Designing a minibinder against dihydrofolate reductase from Candidatus Nitrosacidococcus

Target sequence: MAISLVVAMDNNCLIGNQNKLPWKLPADLKYFRKLTIGKSVLMGRKTYESIGHPLEGRENIILTNNSRYIVKKCTIINSLKDVLQIAQEKKLMVIGGASIYEQMLTYAQNIYLTHIHGEFHGDSWFPYFDKKVWSEVWKESYHPNERNPYSYDFIKLVKLA

Starting binder: MKEELFKKLFKEAFEYVEKVIEKLKEKGIEARISDIRPYLGTDKGLFIYYVFLLLYDKNGKEYELDVEVKFDLKDYQ

Every structure and binding effect described here, however plausible, was computed rather than measured.

Variant 1. The binder received F52H and K70E. Its Phe52 had rested against target Leu29 and Lys30, while its Lys70 lay near the like-charged target Lys24. The pair was predicted to be tolerated, and the starting design remained the running best. His52 only grazed target Arg33 and Glu70 found no lasting partner, so any relief of repulsion may have been offset by lost hydrophobic contact.

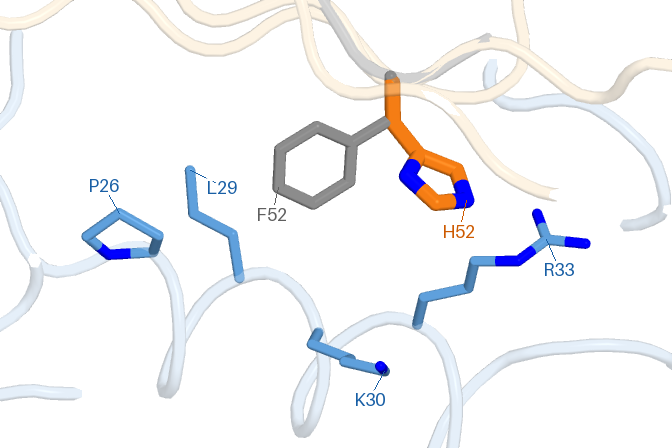
F52H beside target Pro26, Leu29, Lys30 and Arg33, with the old side chain gray, the new one orange and target residues blue. These views use one predicted model apiece and draw its polar contacts as dashes; the discussion ignores those that don't recur across predictions.

Variant 2. F10Y and I33R replaced binder residues that touched target Gly52 and His53, respectively. The variant was far less likely to bind, by the model, and was dropped. No reliable complex emerged, leaving it unclear whether the added hydroxyl or the long, charged arginine was responsible.

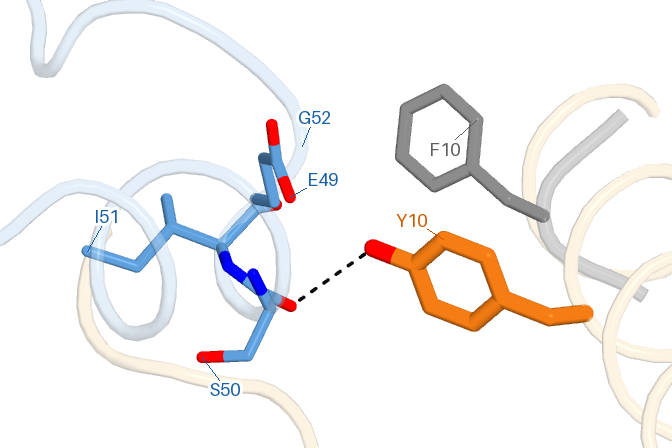
F10Y with target Glu49, Ser50, Ile51 and Gly52.

Variant 3. Y49N shortened a binder residue that brushed target Ser50, and E68Q neutralized one that formed salt bridges with target Lys24 and Arg147. The pair was predicted to be very damaging and was discarded. The model could not place the binder with confidence. Losing the charge pairing was a plausible cause, as was losing an aromatic ring that may have supported the fold.

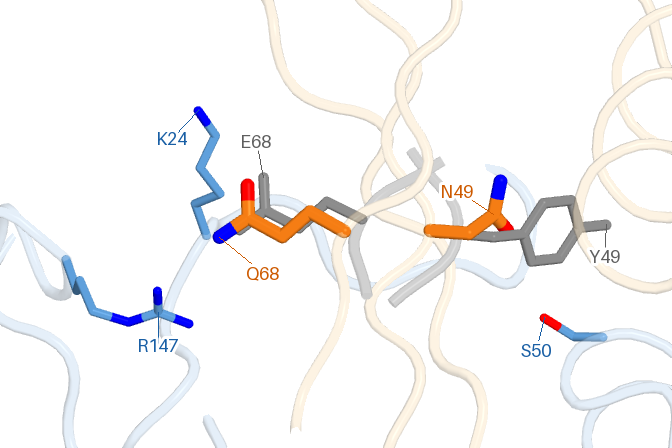
E68Q and Y49N with target Lys24, Ser50 and Arg147.

Variant 4. Before F6D and L40Y, binder Phe6 lay against target Lys20 and Ser50, and binder Leu40 against target Gln18 and Lys20. The modelled interaction got weaker, so neither was kept. Asp6 formed a salt bridge with Lys20, while Tyr40 kept a backbone hydrogen bond to target Leu21 but lost Gln18. The new charge pair apparently did not repay the lost packing.

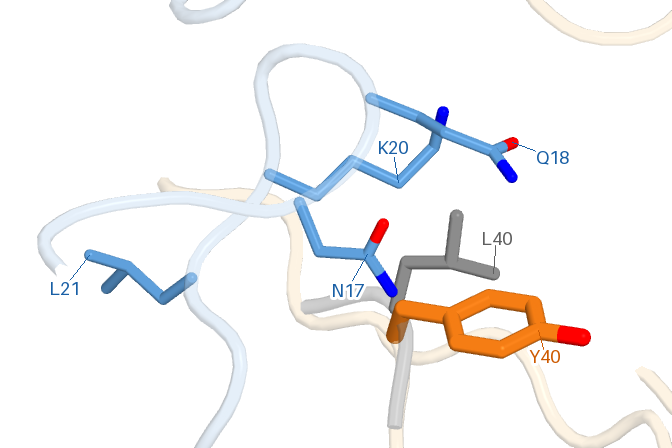
L40Y with target Asn17, Gln18, Lys20 and Leu21.

Variant 5. R37M and P38V changed neighbors in the binder's first strand. Arg37 had touched target Leu29 and Phe32; Pro38 had touched target Lys20 and Ser50 and made a backbone hydrogen bond to Leu21. The variant outperformed the start in silico and became the running best. Met37 lay among target Leu21, Lys24, Leu25 and Leu29, and Val38 kept Lys20 and the backbone bond. Methionine plausibly suited this leucine-rich patch, and valine favors strands, but their contributions were not separated.

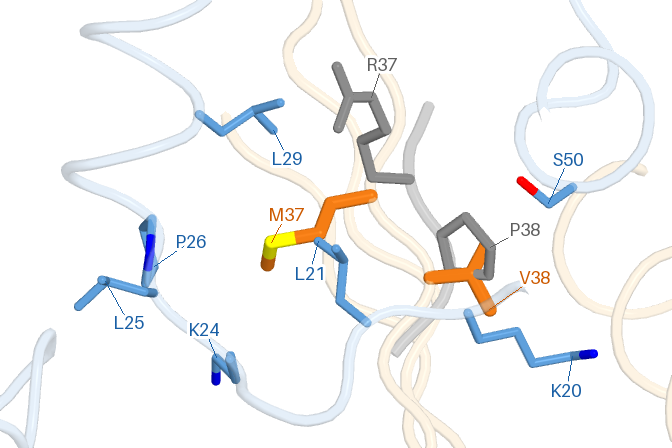
R37M and P38V with target Lys20, Leu21, Lys24, Leu25, Pro26, Leu29 and Ser50.

Variant 6. L54M altered a binder residue at the fringe of target Arg33, and E68D shortened one that both leaned on target Lys24 and paired with its charge. Together they were expected to hurt greatly and were rejected. Met54 sat against Arg33, and Asp68 kept the salt bridge but lost the packing. Glutamate's extra reach may have mattered, although such modest changes hardly explained the size of the drop.

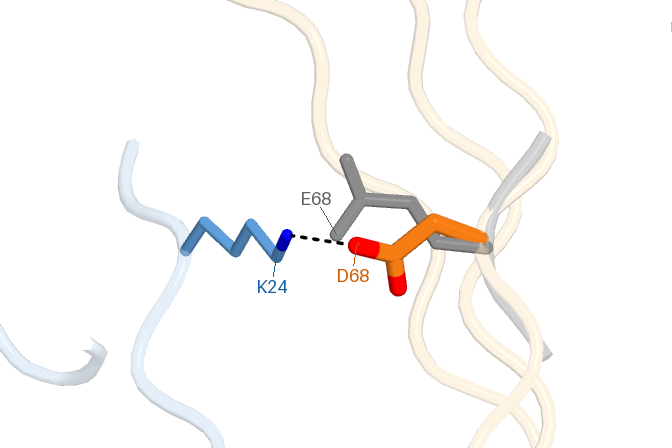
E68D with target Lys24.

Variant 7. F10E and F47S removed binder rings that contacted target Ile51 and Gly52, and target Lys20, respectively. Binding became far less likely, by the model, and the running best stood. No trustworthy arrangement was found. A negative charge near target Glu49 might have been unfavorable, or serine too small to stand in for Phe47.

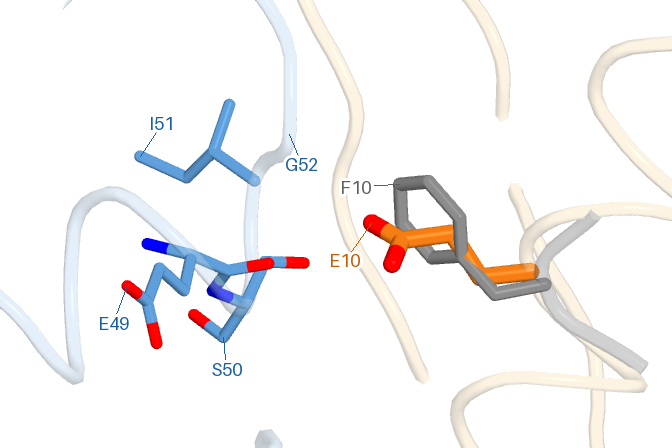
F10E, laid onto the earlier design's pose, with target Glu49, Ser50, Ile51 and Gly52.

Variant 8. With F6K and L40Q, the binder exchanged Phe6, which touched target Lys20, and Leu40, which lay across target Asn17, Gln18 and Lys20 with backbone bonds to Asn17 and Leu21. The variant badly underperformed in silico and was set aside. Its placement was uncertain, but Lys6 could have repelled Lys20, and both replacements reduced the nonpolar surface beside that lysine's carbon chain.

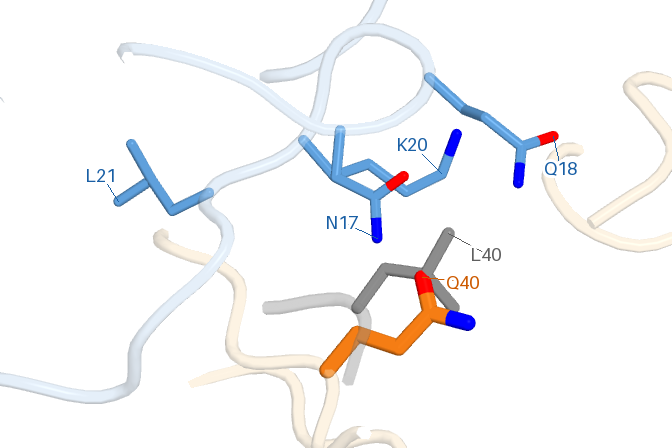
L40Q, laid onto the earlier design's pose, with target Asn17, Gln18, Lys20 and Leu21.

Variant 9. I36L reshaped a binder residue touching target Ile51 and His53, while L40M replaced the leucine against the target's Asn17 to Leu21 stretch. The modelled interaction got much weaker, and both were dropped. Leu36 retained only Ile51, and binder Met40 and Thr42 both lost their hold on Asn17. Hydrophobicity alone seemed insufficient, so side-chain shape probably mattered at one or both positions.

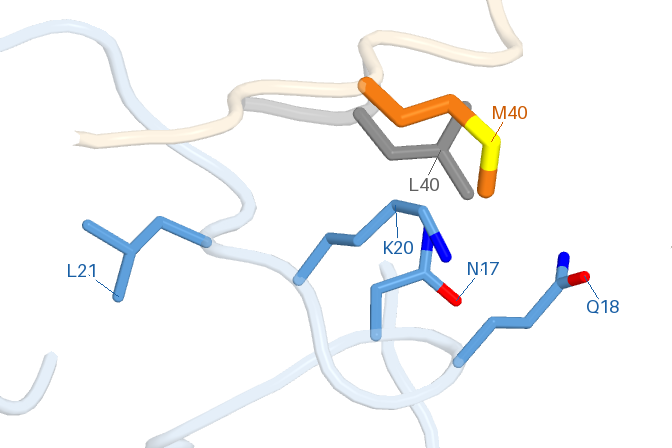
L40M with target Asn17, Gln18, Lys20 and Leu21.

Variant 10. F10Q and I36V replaced binder Phe10, against target Ile51 and Gly52, and binder Ile36, against target Ile51 and His53. The pair was predicted to be advantageous and entered the running best. Gln10 hydrogen-bonded to the backbone of target Glu49 and Ser50, while Val36 kept Ile51. A neutral amide can donate to carbonyls as glutamate cannot, and valine retains the strand-favoring beta branch that leucine lacks; either could have helped. The His53 and Asn17 contacts lost in variant 9 were lost here too, making them a poor explanation for that result.

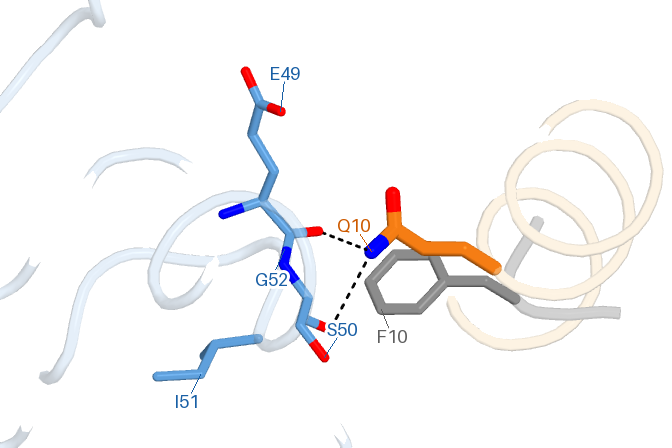
F10Q with target Glu49, Ser50, Ile51 and Gly52.

Variant 11. G41L added a side chain where the binder had no persistent contact. Y50L replaced a tyrosine that touched target Pro26 and Leu29 and hydrogen-bonded to target Arg147. The modelled interaction got stronger, giving a new running best. Leu41 settled against target Pro22 and Trp23, while Leu50 kept the nonpolar contacts without the hydrogen bond. Covering the proline and tryptophan was the likeliest source of the gain.

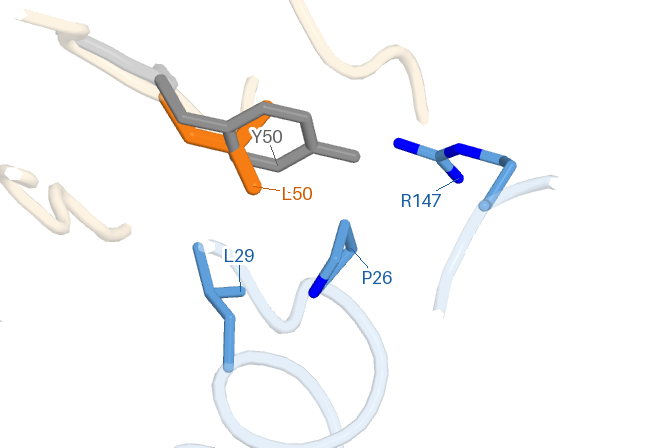
Y50L with target Pro26, Leu29 and Arg147.

Variant 12. V38P restored proline where binder Val38 touched target Lys20 and Ser50, and N59E changed a binder loop residue with no regular partner. Predicted binding hardly moved, and neither was adopted. Pro38 added target Ile51, while Glu59 stayed unengaged. The backbone bond to target Leu21 survived, presumably because it used the carbonyl of residue 38, which proline retains.

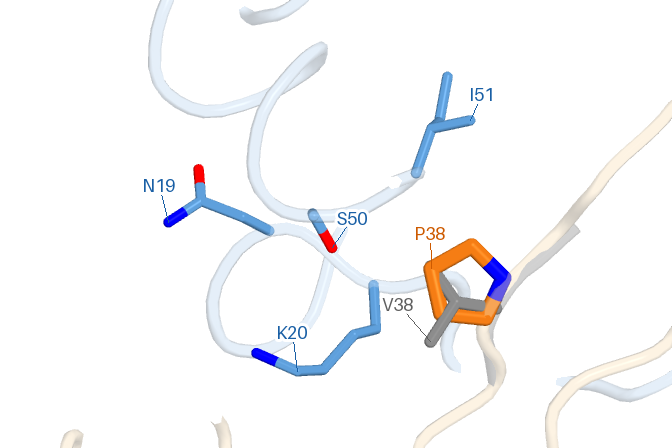
V38P with target Asn19, Lys20, Ser50 and Ile51.

Variant 13. M37R and V38P together reversed variant 5. Binder Met37 now touched target Leu21, Asp28, Leu29 and Phe32, and binder Val38 touched target Lys20 and Ser50. The variant performed about equally in silico, leaving the running best unchanged. Arg37 kept Leu29 and Phe32, and Pro38 again reached target Ile51. The earlier advantage apparently depended on the surrounding sequence.

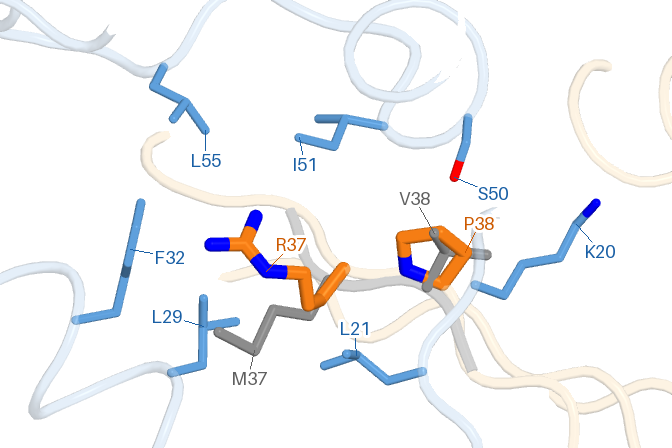
V38P and M37R with target Lys20, Leu21, Leu29, Phe32, Ser50, Ile51 and Leu55.

Variant 14. F47I replaced the binder ring against target Lys20, and E68K reversed the charge paired with target Lys24. These replacements were predicted to be severely damaging and were not retained. Ile47 still reached Lys20, but Lys68 now faced another positive charge, and binder Phe6 and Val38 lost target Ser50. Repulsion was a likely contributor, though the smaller residue at 47 could have shared the blame.

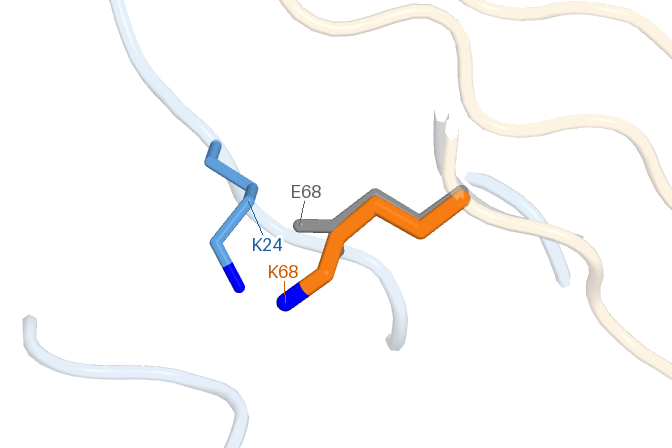
E68K with target Lys24.

Variant 15. M37R was combined with F52L. Binder Met37 had contacted target Leu21, Asp28, Leu29 and Phe32, and binder Phe52 had contacted target Leu29 and Arg33. The pair was expected neither to help nor to hurt and was not carried forward. Arg37 kept the nonpolar contacts and formed a salt bridge with Asp28, whereas Leu52 only skimmed the target. Arginine's carbon chain seemed able to do much of methionine's work.

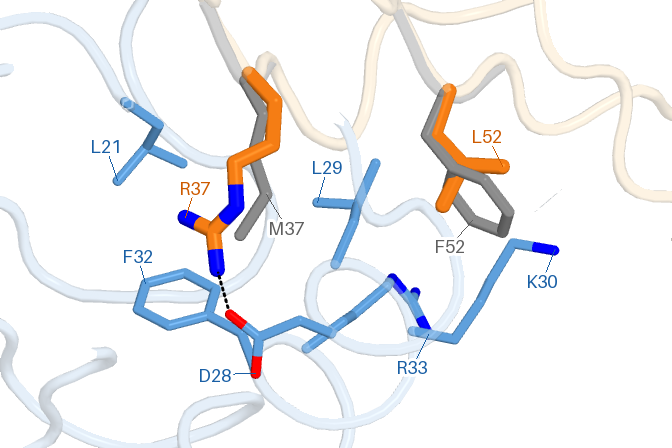
M37R and F52L with target Leu21, Asp28, Leu29, Lys30, Phe32 and Arg33.

Variant 16. D35E lengthened the binder acid that touched target Leu29 and formed salt bridges with target Arg33 and Arg58. L41N replaced the leucine on target Pro22 and Trp23. The variant underperformed in silico and was dropped. Glu35 kept its partners, but Asn41 lost both, and binder Ser34 lost its hydrogen bonds to target Arg33 and Glu56. Uncovering the nonpolar patch or shifting the strand could have explained the decline.

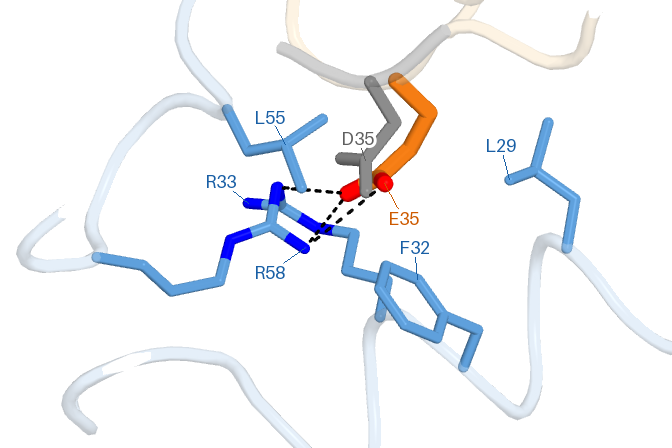
D35E with target Leu29, Phe32, Arg33, Leu55 and Arg58.

Variant 17. D35S removed the binder charge paired with target Arg33 and Arg58, while L41F enlarged the residue against target Pro22 and Trp23. By the model, the variant was much less likely to bind, so it was discarded. Ser35 hydrogen-bonded to Arg58 but made no salt bridges; Phe41 kept its partners and added target Lys24. The missing charge was the more evident cause, though it was not tested alone.

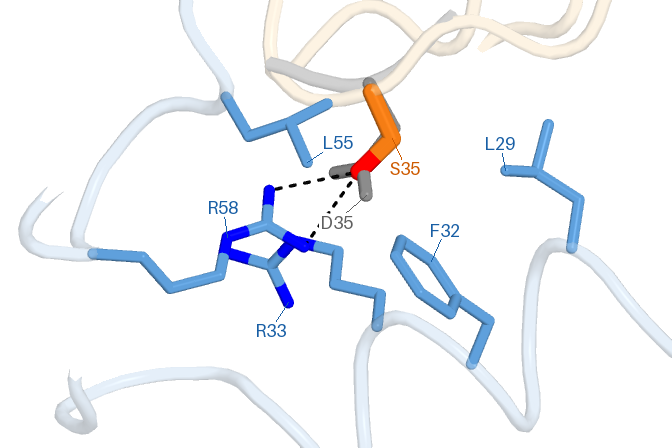
D35S with target Leu29, Phe32, Arg33, Leu55 and Arg58.

Variant 18. F14Q and I33T replaced binder residues that both lay against target His53, with Phe14 also covering target Gly52. The modelled interaction weakened sharply, and neither was kept. Gln14 hydrogen-bonded to the Gly52 backbone but left His53, which Thr33 still touched. Several binder contacts with target Ser50 also disappeared. The histidine ring probably preferred nonpolar neighbors.

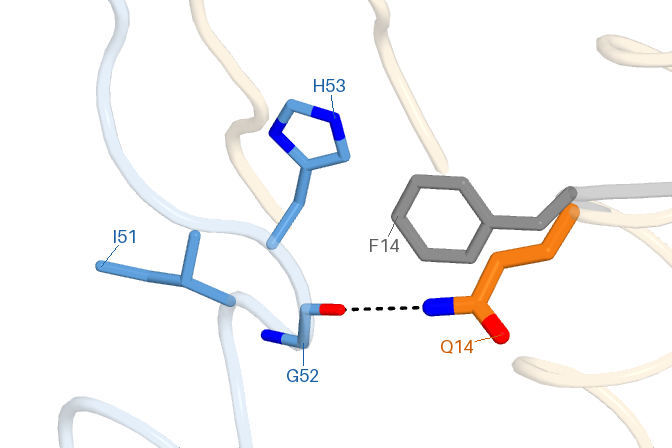
F14Q with target Ile51, Gly52 and His53.

Variant 19. T42S trimmed a binder residue that hydrogen-bonded to target Asn17 and touched target His121. L50Y restored tyrosine where leucine met target Pro26 and Leu29. Both together were predicted to be tolerated, and the running best stayed. Ser42 kept threonine's contacts, while Tyr50 added target Lys24 and regained the Arg147 hydrogen bond. This suggested that the gain in variant 11 owed more to Leu41 than to Leu50.

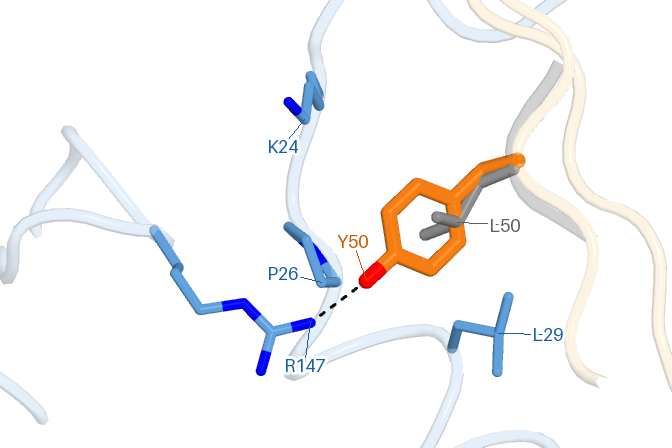
L50Y with target Lys24, Pro26, Leu29 and Arg147.

The best design overall was variant 11, carrying F10Q, I36V, R37M, P38V, G41L and Y50L. It far outperformed the start in silico, with a confidently modelled interface.

Final binder: MKEELFKKLQKEAFEYVEKVIEKLKEKGIEARISDVMVYLLTDKGLFIYLVFLLLYDKNGKEYELDVEVKFDLKDYQ

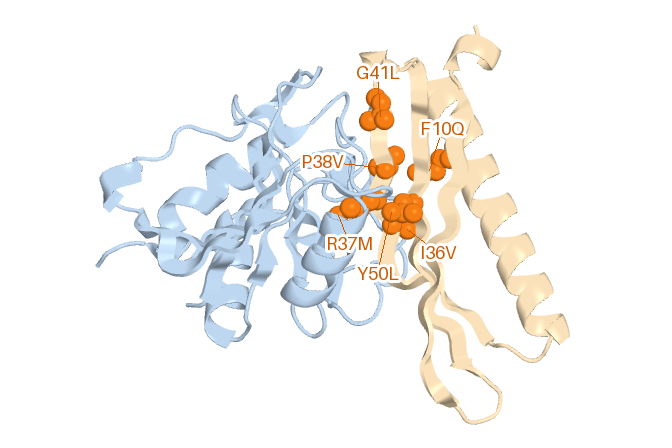
The final complex, with the target pale blue, the binder pale orange and side chains that differ from the start as orange spheres.

Because replacements came in pairs, the preferences of single positions remained inferences. The predictions favored an interface carried by the binder's first strand, with backbone hydrogen bonds from Ser34 to target Glu56 and Arg58, and from Val38 and Leu40 to target Leu21. Along it, they favored a beta-branched residue at 36 against target Ile51, leucine at 40 beside target Lys20, and a nonpolar residue at 41 over target Pro22 and Trp23.

Around that strand, the predictions favored neutral glutamine at binder position 10 for the backbone of target Glu49 and Ser50, phenylalanines at 6 and 47 against target Lys20, and Phe14 and Ile33 against target His53. Acids suited the basic patches, with binder Asp35 facing target Arg33 and Arg58, and binder Glu68 facing target Lys24. There was latitude for methionine or arginine at binder position 37, valine or proline at 38, threonine or serine at 42, and leucine or tyrosine at 50.

The predictions disfavored variants that removed the charge at 35, altered Glu68 or Leu40, put tyrosine or glutamate at 10, or introduced polar residues at 6, 14, 33, 41 or 47.